The target is the phosphate-specific transport system accessory protein PhoU, from Bacillales.

Target sequence: MVMRELFDKELKSLHDKLIHMSQLSIQRLSDSVDALADHDVTLANEIKEKDVEINKLEEEINDAVILTIARQQPVATDLRRLMVLVKIAGDMERVGDYAVNIAKETERIGSQQHLKQLPMIQQMKDKVVSILRLTLDAFVAEDVEQAQHIAKLDDEIDTMYGQLIRDLLGSGVEQPEQLPQITQLAFICRYLERSADHATNMAEQLLYLRNGKHVDLN

Starting minibinder sequence: SAEDERRRRIAERTEEVLRNGARDADGEEGRRALEEIIEEIQQAPPEDITPEIIRLIYSFFLNVR

A model of the two together, with the target as the first chain:
Amino acid sequence: MVMRELFDKELKSLHDKLIHMSQLSIQRLSDSVDALADHDVTLANEIKEKDVEINKLEEEINDAVILTIARQQPVATDLRRLMVLVKIAGDMERVGDYAVNIAKETERIGSQQHLKQLPMIQQMKDKVVSILRLTLDAFVAEDVEQAQHIAKLDDEIDTMYGQLIRDLLGSGVEQPEQLPQITQLAFICRYLERSADHATNMAEQLLYLRNGKHVDLN
Amino acid sequence: SAEDERRRRIAERTEEVLRNGARDADGEEGRRALEEIIEEIQQAPPEDITPEIIRLIYSFFLNVR
């Protein structure tokens, strides 16, 4: 009983740290597109400089899981719970990386007038941020039904991505002088789409934890 | 013609660079590959920027999963 109470306390601490890390990554992703839209170089630089905070949180989670395994030798479901935390921390670190990549585009674009596709990219960002938040909430609540719903939301984002890439590159055929900004925006769309893929990865991990069976939601 | 050969060379180079970059499409090598091609395209005469080159760029963004 004392051993189980210690494990539950450590698991709770790891969960709290993962939630905090995830909230930072999701907020940085949202801020990165806002900085782009507003030409806010100061905010873009903060996102780049503070990414070390997210990397440190991932490191702390991984180290604490290793120590918990070494000290308490969890088996079966308890080991699976720890491994899911490591995988989700990796997913959220990659979302943080995509936020940094988007922030870099703000400086590269500079004061150039935004192309007509920017409002749709902002809509895509709002959907990606929403799916990431919904998936984190589903993980915290262990809500299997919400996790299955994530796949449908990701399908909408995939459709938006394809439409945006076609529209951007179609503009490049008509106005080739705009190709540098067109490709910068196309990369931003890809970073957003990849961030949504990480939400589906998180949903798969929740389903795996509850069902004991891997489910591919992509 | 000399123009056809130049355009063919640009398309072949674009395809080669983007194919190599697609092995790391989400990383720095993929981005660098595309930036390299965009810089070269911007230095080429506008008539050399063909729809085939745009389709190669399109494939770079849509063939990665």
């Amino acid at each position: 009983m004392v051993m189980r109470e210690l494990f539950d306390k450590e698991l709770k601490s790891l969960h709290d740290k993962l939630i905090h890390m995830s909230q930072l990554s999701i907020q940085r992703l949202s801020d990165s597109v806002d900085a782009l839209a507003d030409h806010d170089v100061t905010l873009a630089n903060e996102i780049k400089e503070k990414d070390v905070e997210i990397n440190k949180l991932e490191e702390e989670i991984n180290d604490a899981v290793i120590l918990t395994i070494a000290r308490q030798q969890p088996v079966a479901t308890d080991l699976r719970r720890l491994m899911v935390l490591v995988k989700i921390a990796g997913d959220m670190e990659r979302v943080g990386d995509y936020a940094v990549n988007i922030a870099k585009e703000t400086e590269r674009i500079g004061s150039q007038q935004h192309l007509k596709q920017l409002p749709m990219i902002q809509q895509m960002k709002d959907k990606v941020v929403s799916i990431l938040r919904l998936t984190l909430d589903a993980f915290v609540a262990e809500d299997v039904e919400q996790a299955q719903h994530i796949a449908k939301l990701d399908d909408e984002i995939d459709t938006m991505y394809g439409q945006l890439i076609r529209d951007l590159l179609g503009s490049g055929v008509e106005q080739p002088e705009q190709l540098p900004q067109i490709t910068q925006l196309a990369f931003i769309c890809r970073y957003l789409e990849r961030s949504a893929d990480h939400a589906t990865n998180m949903a798969e991990q929740l389903l795996y934890l509850r069902n004991g069976k891997h489910v591919d939601l992509n | 013609s000399a123009e056809d050969e130049r355009r063919r060379r640009i398309a072949e180079r674009t395809e080669e660079v983007l194919r190599n970059g697609a092995r790391d499409a989400d990383g720095e090598e993929g981005r660098r590959a595309l930036e390299e091609i965009i810089e070269e395209i911007q230095q080429a005469p506008p008539e050399d920027i063909t729809p085939e080159i745009i389709r190669l760029i399109y494939s770079f963004f849509l063939n990665v999963r």

Every structure and outcome here is computed, with nothing measured in a lab.

## Mutant 1

Q: Are G27T, G30A and Y58L predicted to impair binding to the target?

A: No; predicted binding stays about the same, and the start remains the parent sequence. Binder L58 rests against target I165, R166 and L169 just as the tyrosine does, suggesting that the aromatic ring is dispensable. Binder T27 and A30 make no lasting contact.

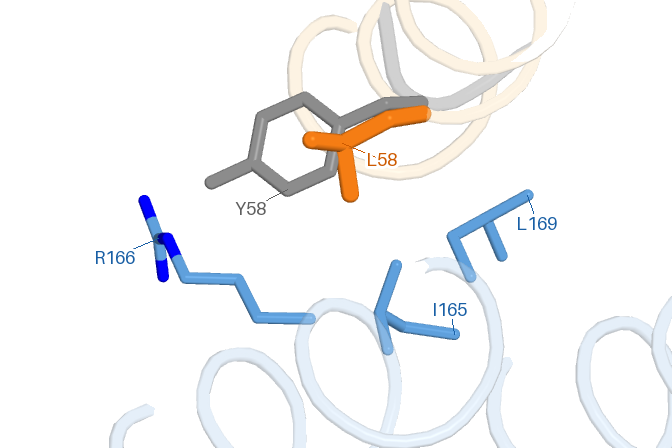
Y58L beside target I165, R166 and L169, with the old side chain gray, the new one orange and target residues blue. In every panel, a dashed line is a polar contact in that particular model; the text goes by what most predictions agree on, which may be fewer bonds.

## Mutant 2

Q: Do E35K and L62A weaken or strengthen predicted binding?

A: They weaken it, and the mutant cannot be placed reliably. In the parent sequence, L62 lies against target Y161 and I165, while E35 grazes target R108. Alanine offers less hydrophobic surface and lysine could repel the arginine, so either may be responsible.

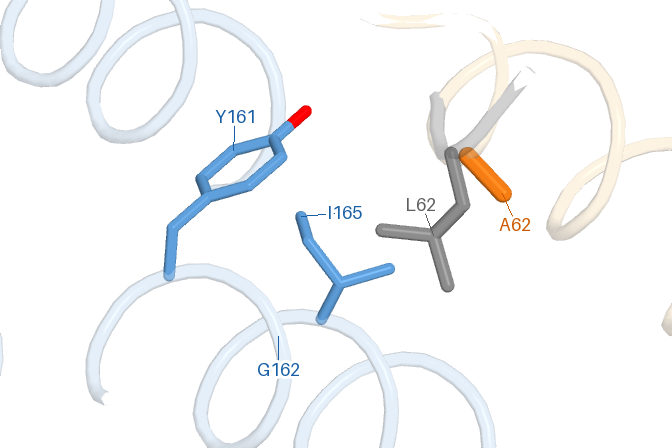
L62A with target Y161, G162 and I165.

## Mutant 3

Q: Do R31Y, E35D and I38V rate as positive, negative or null for predicted affinity?

A: Null, most likely, so they are not kept. Binder R31 forms a salt bridge with target E105 but sits near the like charge of R108. Tyrosine hydrogen-bonds to both, perhaps an even trade. Binder V38 preserves the packing against target L179, P180 and T183, and binder D35 has no stable partner.

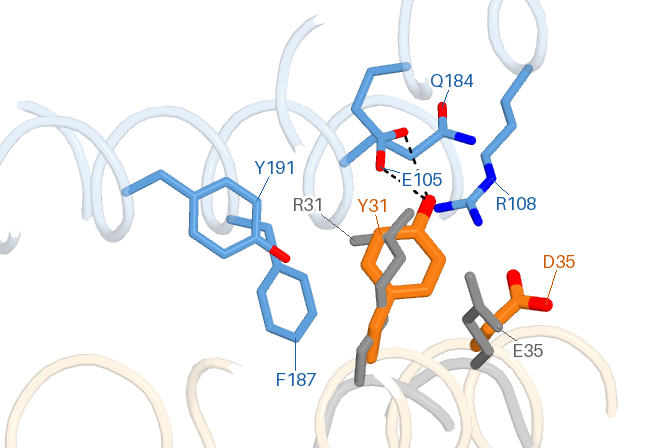
R31Y and E35D with target E105, R108, Q184, F187 and Y191.

## Mutant 4

Q: Are N20H and Y58L expected to make this a weaker binder?

A: No, a stronger one is predicted, and both substitutions enter the parent sequence. Binder L58 retains the contacts with target I165, R166 and L169, and binder L62 gains one with R166. Mutant 1 shares these features without improving, and binder position 20 has no lasting contact before or after, so the contacts leave the gain unexplained.

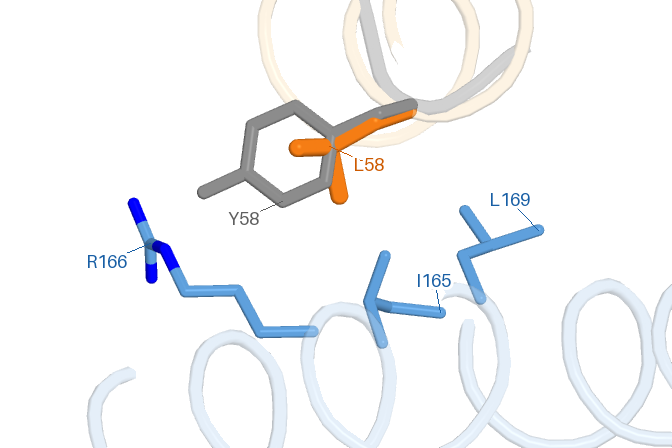
Y58L with target I165, R166 and L169.

## Mutant 5

Q: Good or bad for predicted binding: R13A, E29D and I57L?

A: Bad. Binder L57 adds target L179 to its contact with L169, binder I41 also reaches L179, and binder E35 forms a salt bridge with target R108. However, binder A25 loses its backbone hydrogen bond to target R190, and binder R31 comes away from target R108 and F187. The losses may outweigh the gains, but no single substitution can be blamed. Binder positions 13 and 29 stay off the interface.

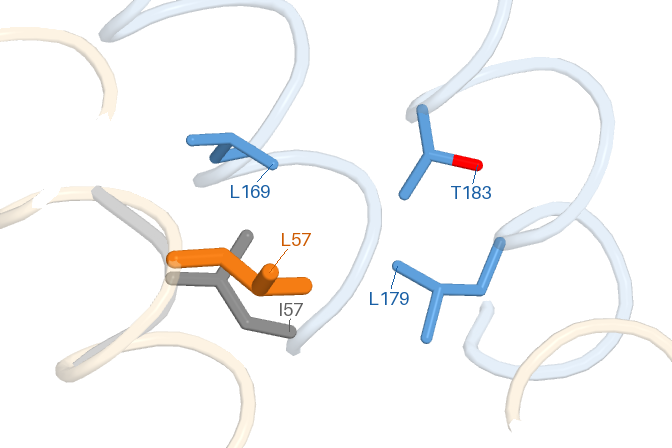
I57L with target L169, L179 and T183.

## Mutant 6

Q: Do D26N and F61P impair modelled binding?

A: Yes, severely, and no dependable complex is predicted. Binder D26 forms salt bridges with target R190 and R194, which neutral asparagine cannot do. Binder F61 nestles among target I165, A186, F187 and R190; proline removes that aromatic ring and probably distorts the binder's third helix.

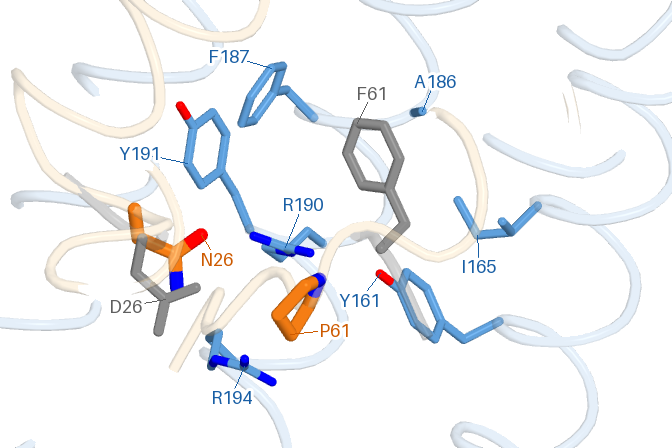
F61P and D26N laid onto the parent sequence's pose, with target residues including I165, F187, R190 and R194.

## Mutant 7

Q: Are G30S, I38A and F60Q predicted to weaken or strengthen binding?

A: To weaken it, leaving the binder's placement uncertain. In the parent sequence, I38 covers target L179, P180 and T183, while F60 leans on target F187, which G30 only brushes. Shrinking one hydrophobic side chain and making another polar plausibly loosens this packing.

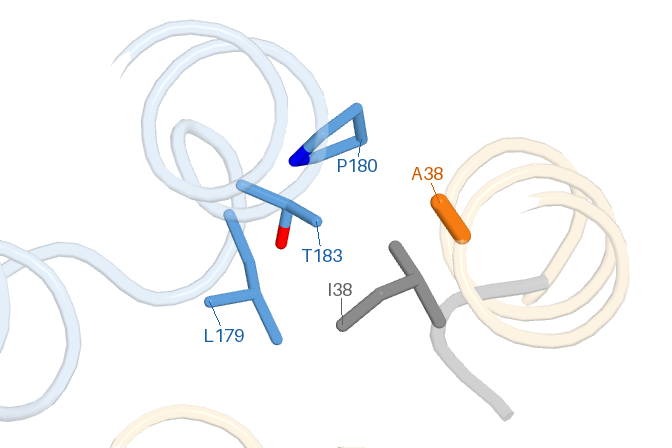
I38A with target L179, P180 and T183.

## Mutant 8

Q: Positive, negative or null for computed affinity: E28Y, G30S and I49W?

A: Negative, most likely, with no trustworthy bound structure. Binder I49 sits against target P176, where tryptophan may be too bulky. Binder E28 and G30 have little or no contact, but G30S also occurs in mutant 7 and could contribute to both declines.

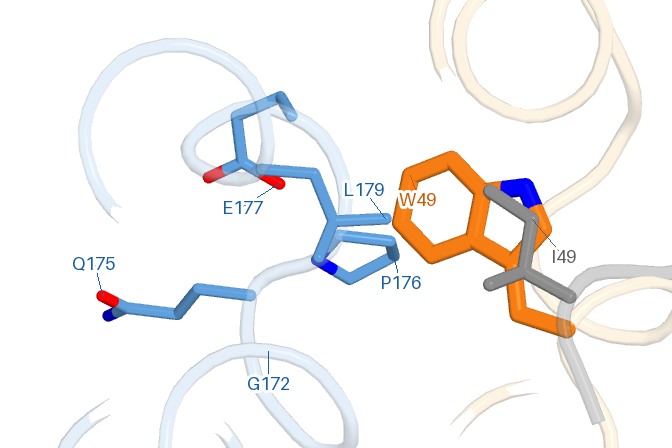
I49W laid onto the parent sequence's pose, with target G172, Q175, P176, E177 and L179.

## Mutant 9

Q: Do G30A and S59E make this a weaker binder in the prediction?

A: Yes, weaker. Neither new side chain holds a target contact, yet two hydrogen bonds disappear: binder Q42 to the backbone of target P176, and the backbone of binder F61 to target R190. The effect seems indirect. G30A is tolerated in mutant 1, which points toward S59E without isolating it.

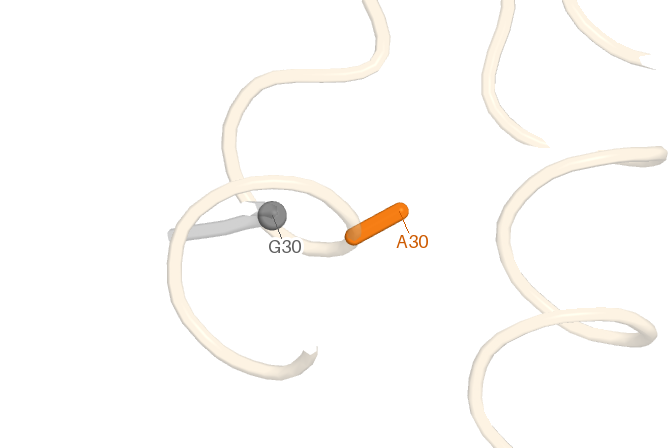
G30A, with no target residue near enough to be drawn.

## Mutant 10

Q: Good or bad for modelled binding: D26W and Q42W?

A: Very bad, and the binder finds no convincing position. D26W removes the charge that pairs with target R190 and R194. Binder Q42 hydrogen-bonds to the backbone of target P176 and touches P180. Large aromatic rings probably suit these polar roles poorly.

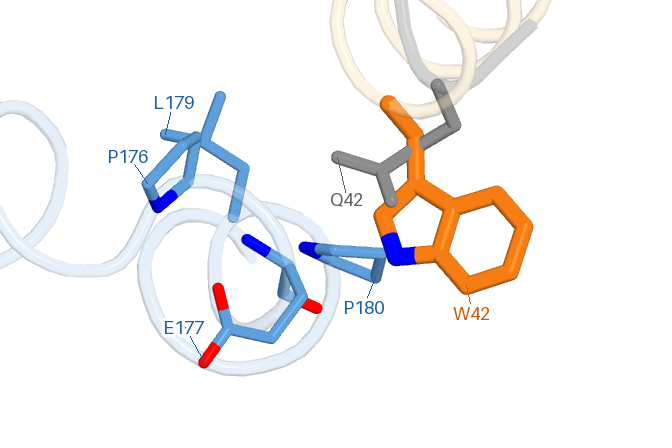
Q42W laid onto the parent sequence's pose, with target P176, E177, L179 and P180.

## Mutant 11

Q: Are D26Y and R31M expected to impair binding?

A: Yes, predicted binding is impaired, and the bound arrangement is unclear. Both substitutions remove salt-bridging charges: binder D26 pairs with target R190 and R194, and binder R31 with target E105. Mutant 3 tolerates losing the latter charge, making D26Y the likelier cause, although methionine also lacks tyrosine's hydrogen-bonding hydroxyl.

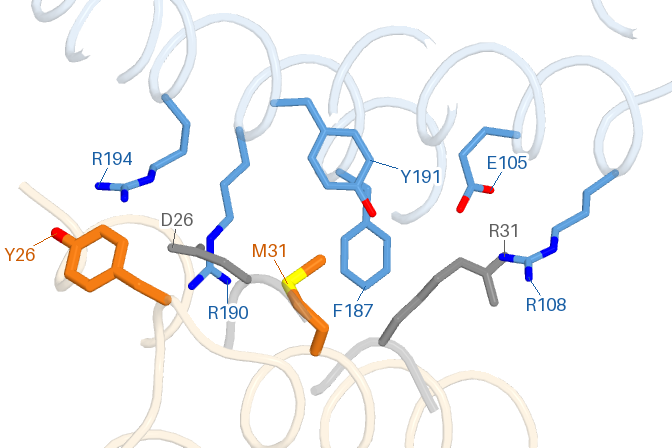
R31M and D26Y with target residues including E105, R108, R190 and R194.

## Mutant 12

Q: Do F60L and F61Y weaken or strengthen computed binding?

A: They weaken it greatly, and no reliable complex emerges. Both binder phenylalanines touch target F187, and F61 also fits against target I165 and A186. A hydroxyl may be hard to bury in that largely nonpolar site, and leucine may cover F187 less well than a ring does.

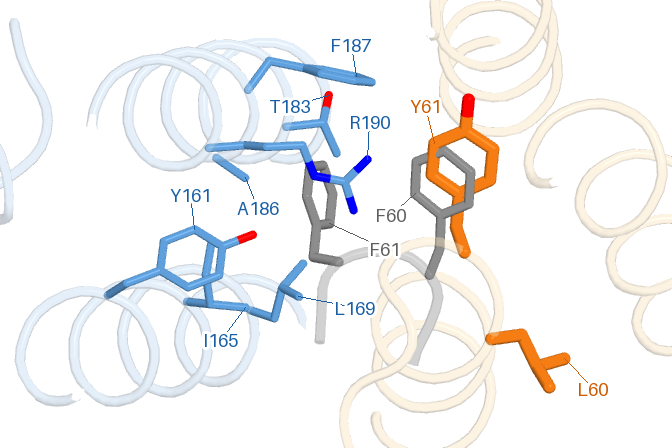
F61Y and F60L laid onto the parent sequence's pose, with target residues including I165, A186, F187 and R190.

## Mutant 13

Q: Do L34N and F61D rate as positive, negative or null for predicted affinity?

A: Strongly negative, most likely, and the mutant's position is unresolved. Binder L34 contacts target T183 and F187, adjoining the patch that binder F61 occupies. Asparagine and aspartate are costly to pull out of water, so they probably make poor partners for this hydrophobic surface.

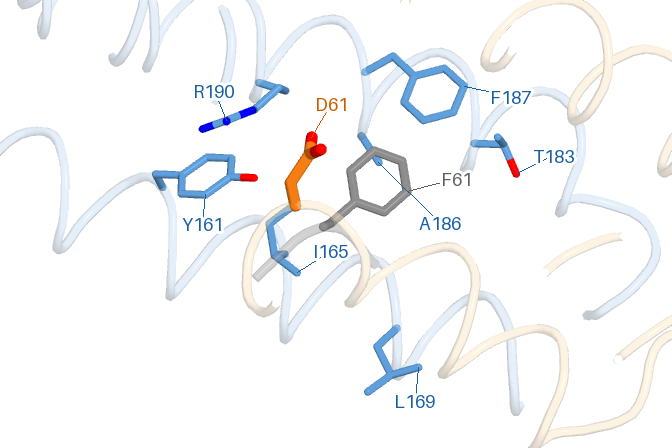
F61D with target residues including Y161, I165, A186, F187 and R190.

## Mutant 14

Q: Are D26A, I38L and I54M predicted to make this a weaker binder?

A: Yes, weaker, with no secure placement. Alanine cannot form the salt bridges to target R190 and R194. The other substitutions stay hydrophobic but change shape, which could disturb the fit of binder position 38 against target P180 and T183, or position 54 against target L169, G172, V173 and L179.

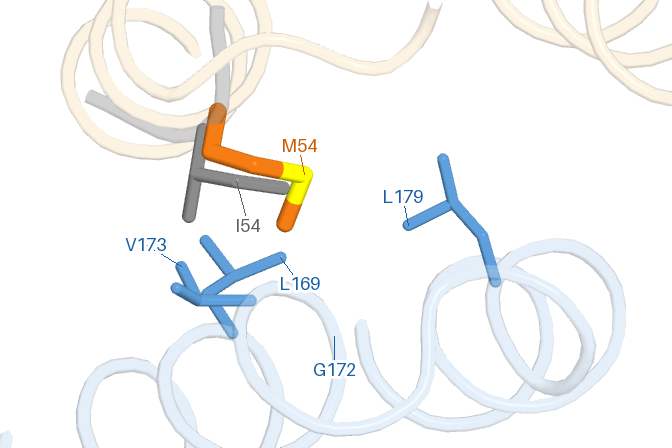
I54M with target L169, G172, V173 and L179.

## Mutant 15

Q: Good or bad for expected binding: R31H and I49F?

A: Bad, and the new contacts cannot be read with confidence. Histidine is shorter than binder R31 and mostly neutral, so it may fail to engage target E105. Phenylalanine, like tryptophan in mutant 8, may crowd target P176 where binder I49 fits.

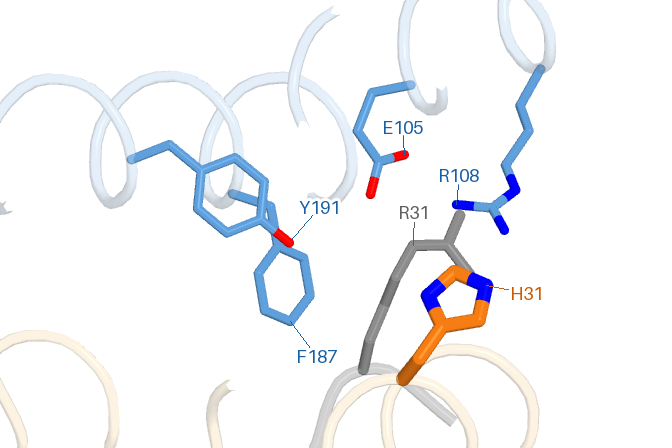
R31H laid onto the parent sequence's pose, with target E105, R108, F187 and Y191.

## Mutant 16

Q: Do G30W, Q42N and V64Q impair predicted binding?

A: Yes, and the docking becomes uncertain. Tryptophan adds bulk where binder G30 skims target F187, and asparagine may be too short to keep binder Q42's hydrogen bond to target P176. Binder V64 has only glancing contact with target R190 and R194, so its part is hard to judge.

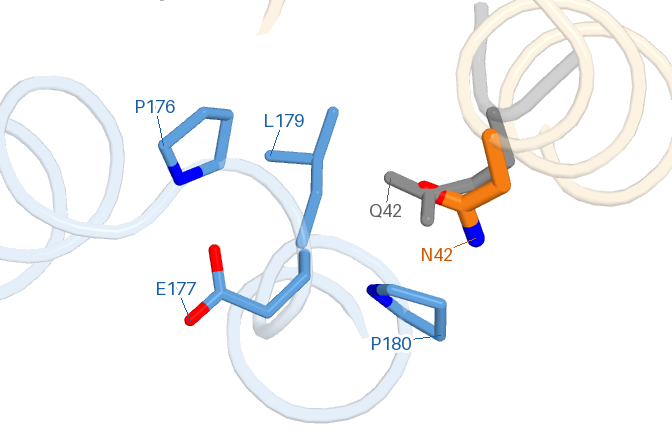
Q42N with target P176, E177, L179 and P180.

## Mutant 17

Q: Do E15I, I53L and I57L weaken or strengthen modelled binding?

A: They strengthen it greatly in the prediction, and all three are kept. Locally, little changes: binder I15 has no stable contact, L53 just reaches target L179, and L57 stays against target L169. The whole binder shifts, however, bringing I10 of its first helix onto target P176, E177 and L179. Binder A25 and D26 give up their bonds to target R190, and D26 no longer rests on target R194. Repacking between the binder's helices may drive the shift, but no substitution earns the credit alone; I57L also appears in the less favored mutant 5.

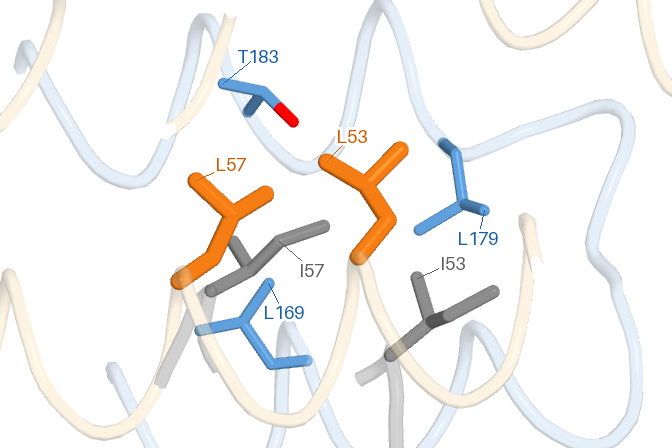
I57L and I53L with target L169, L179 and T183.

## What the predictions favor

The best design is mutant 17, which carries E15I, N20H, I53L, I57L and Y58L and is predicted to bind far better than the start, with a confidently modelled interface.

Final sequence: SAEDERRRRIAERTIEVLRHGARDADGEEGRRALEEIIEEIQQAPPEDITPELIRLLLSFFLNVR

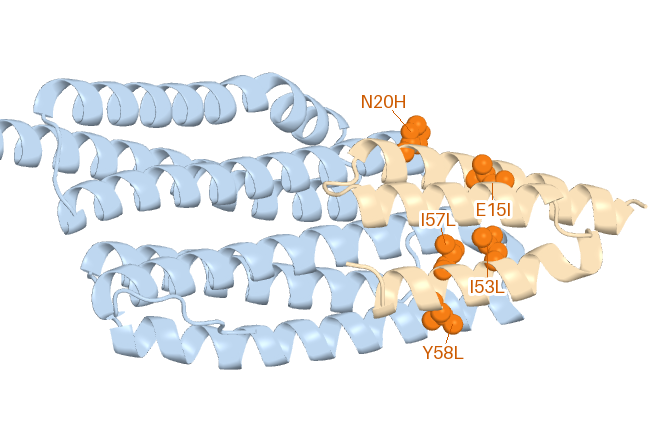
The final complex, with the target pale blue, the binder pale orange and side chains that differ from the start as orange spheres.

The predictions favor broad hydrophobic coverage of PhoU's helices. The binder's third helix places F61 against target I165, A186, F187 and R190, with F60 also on R190. Its aliphatic I54, L57, L58 and L62 together cover target I165, R166, L169, V173 and L179. In the final pose, binder I10, R13, T14, V17 and L18 extend the coverage from target P176 to F187, where binder L34 also rests.

Polar side chains suit the rim. Binder D24 forms a salt bridge with target K104, binder H20 lies against target R108, and the binder's C-terminal backbone hydrogen-bonds to target R190 and R194. Binder D26 pairs with those two arginines in the earlier pose but hydrogen-bonds to target Y98 in the final one.

The predictions favor keeping both phenylalanines and D26. They disfavor small or polar replacements in the hydrophobic patch and, in the earlier pose, aromatic residues at binder positions 42 and 49. Since every mutant combines substitutions, each of these preferences is an inference.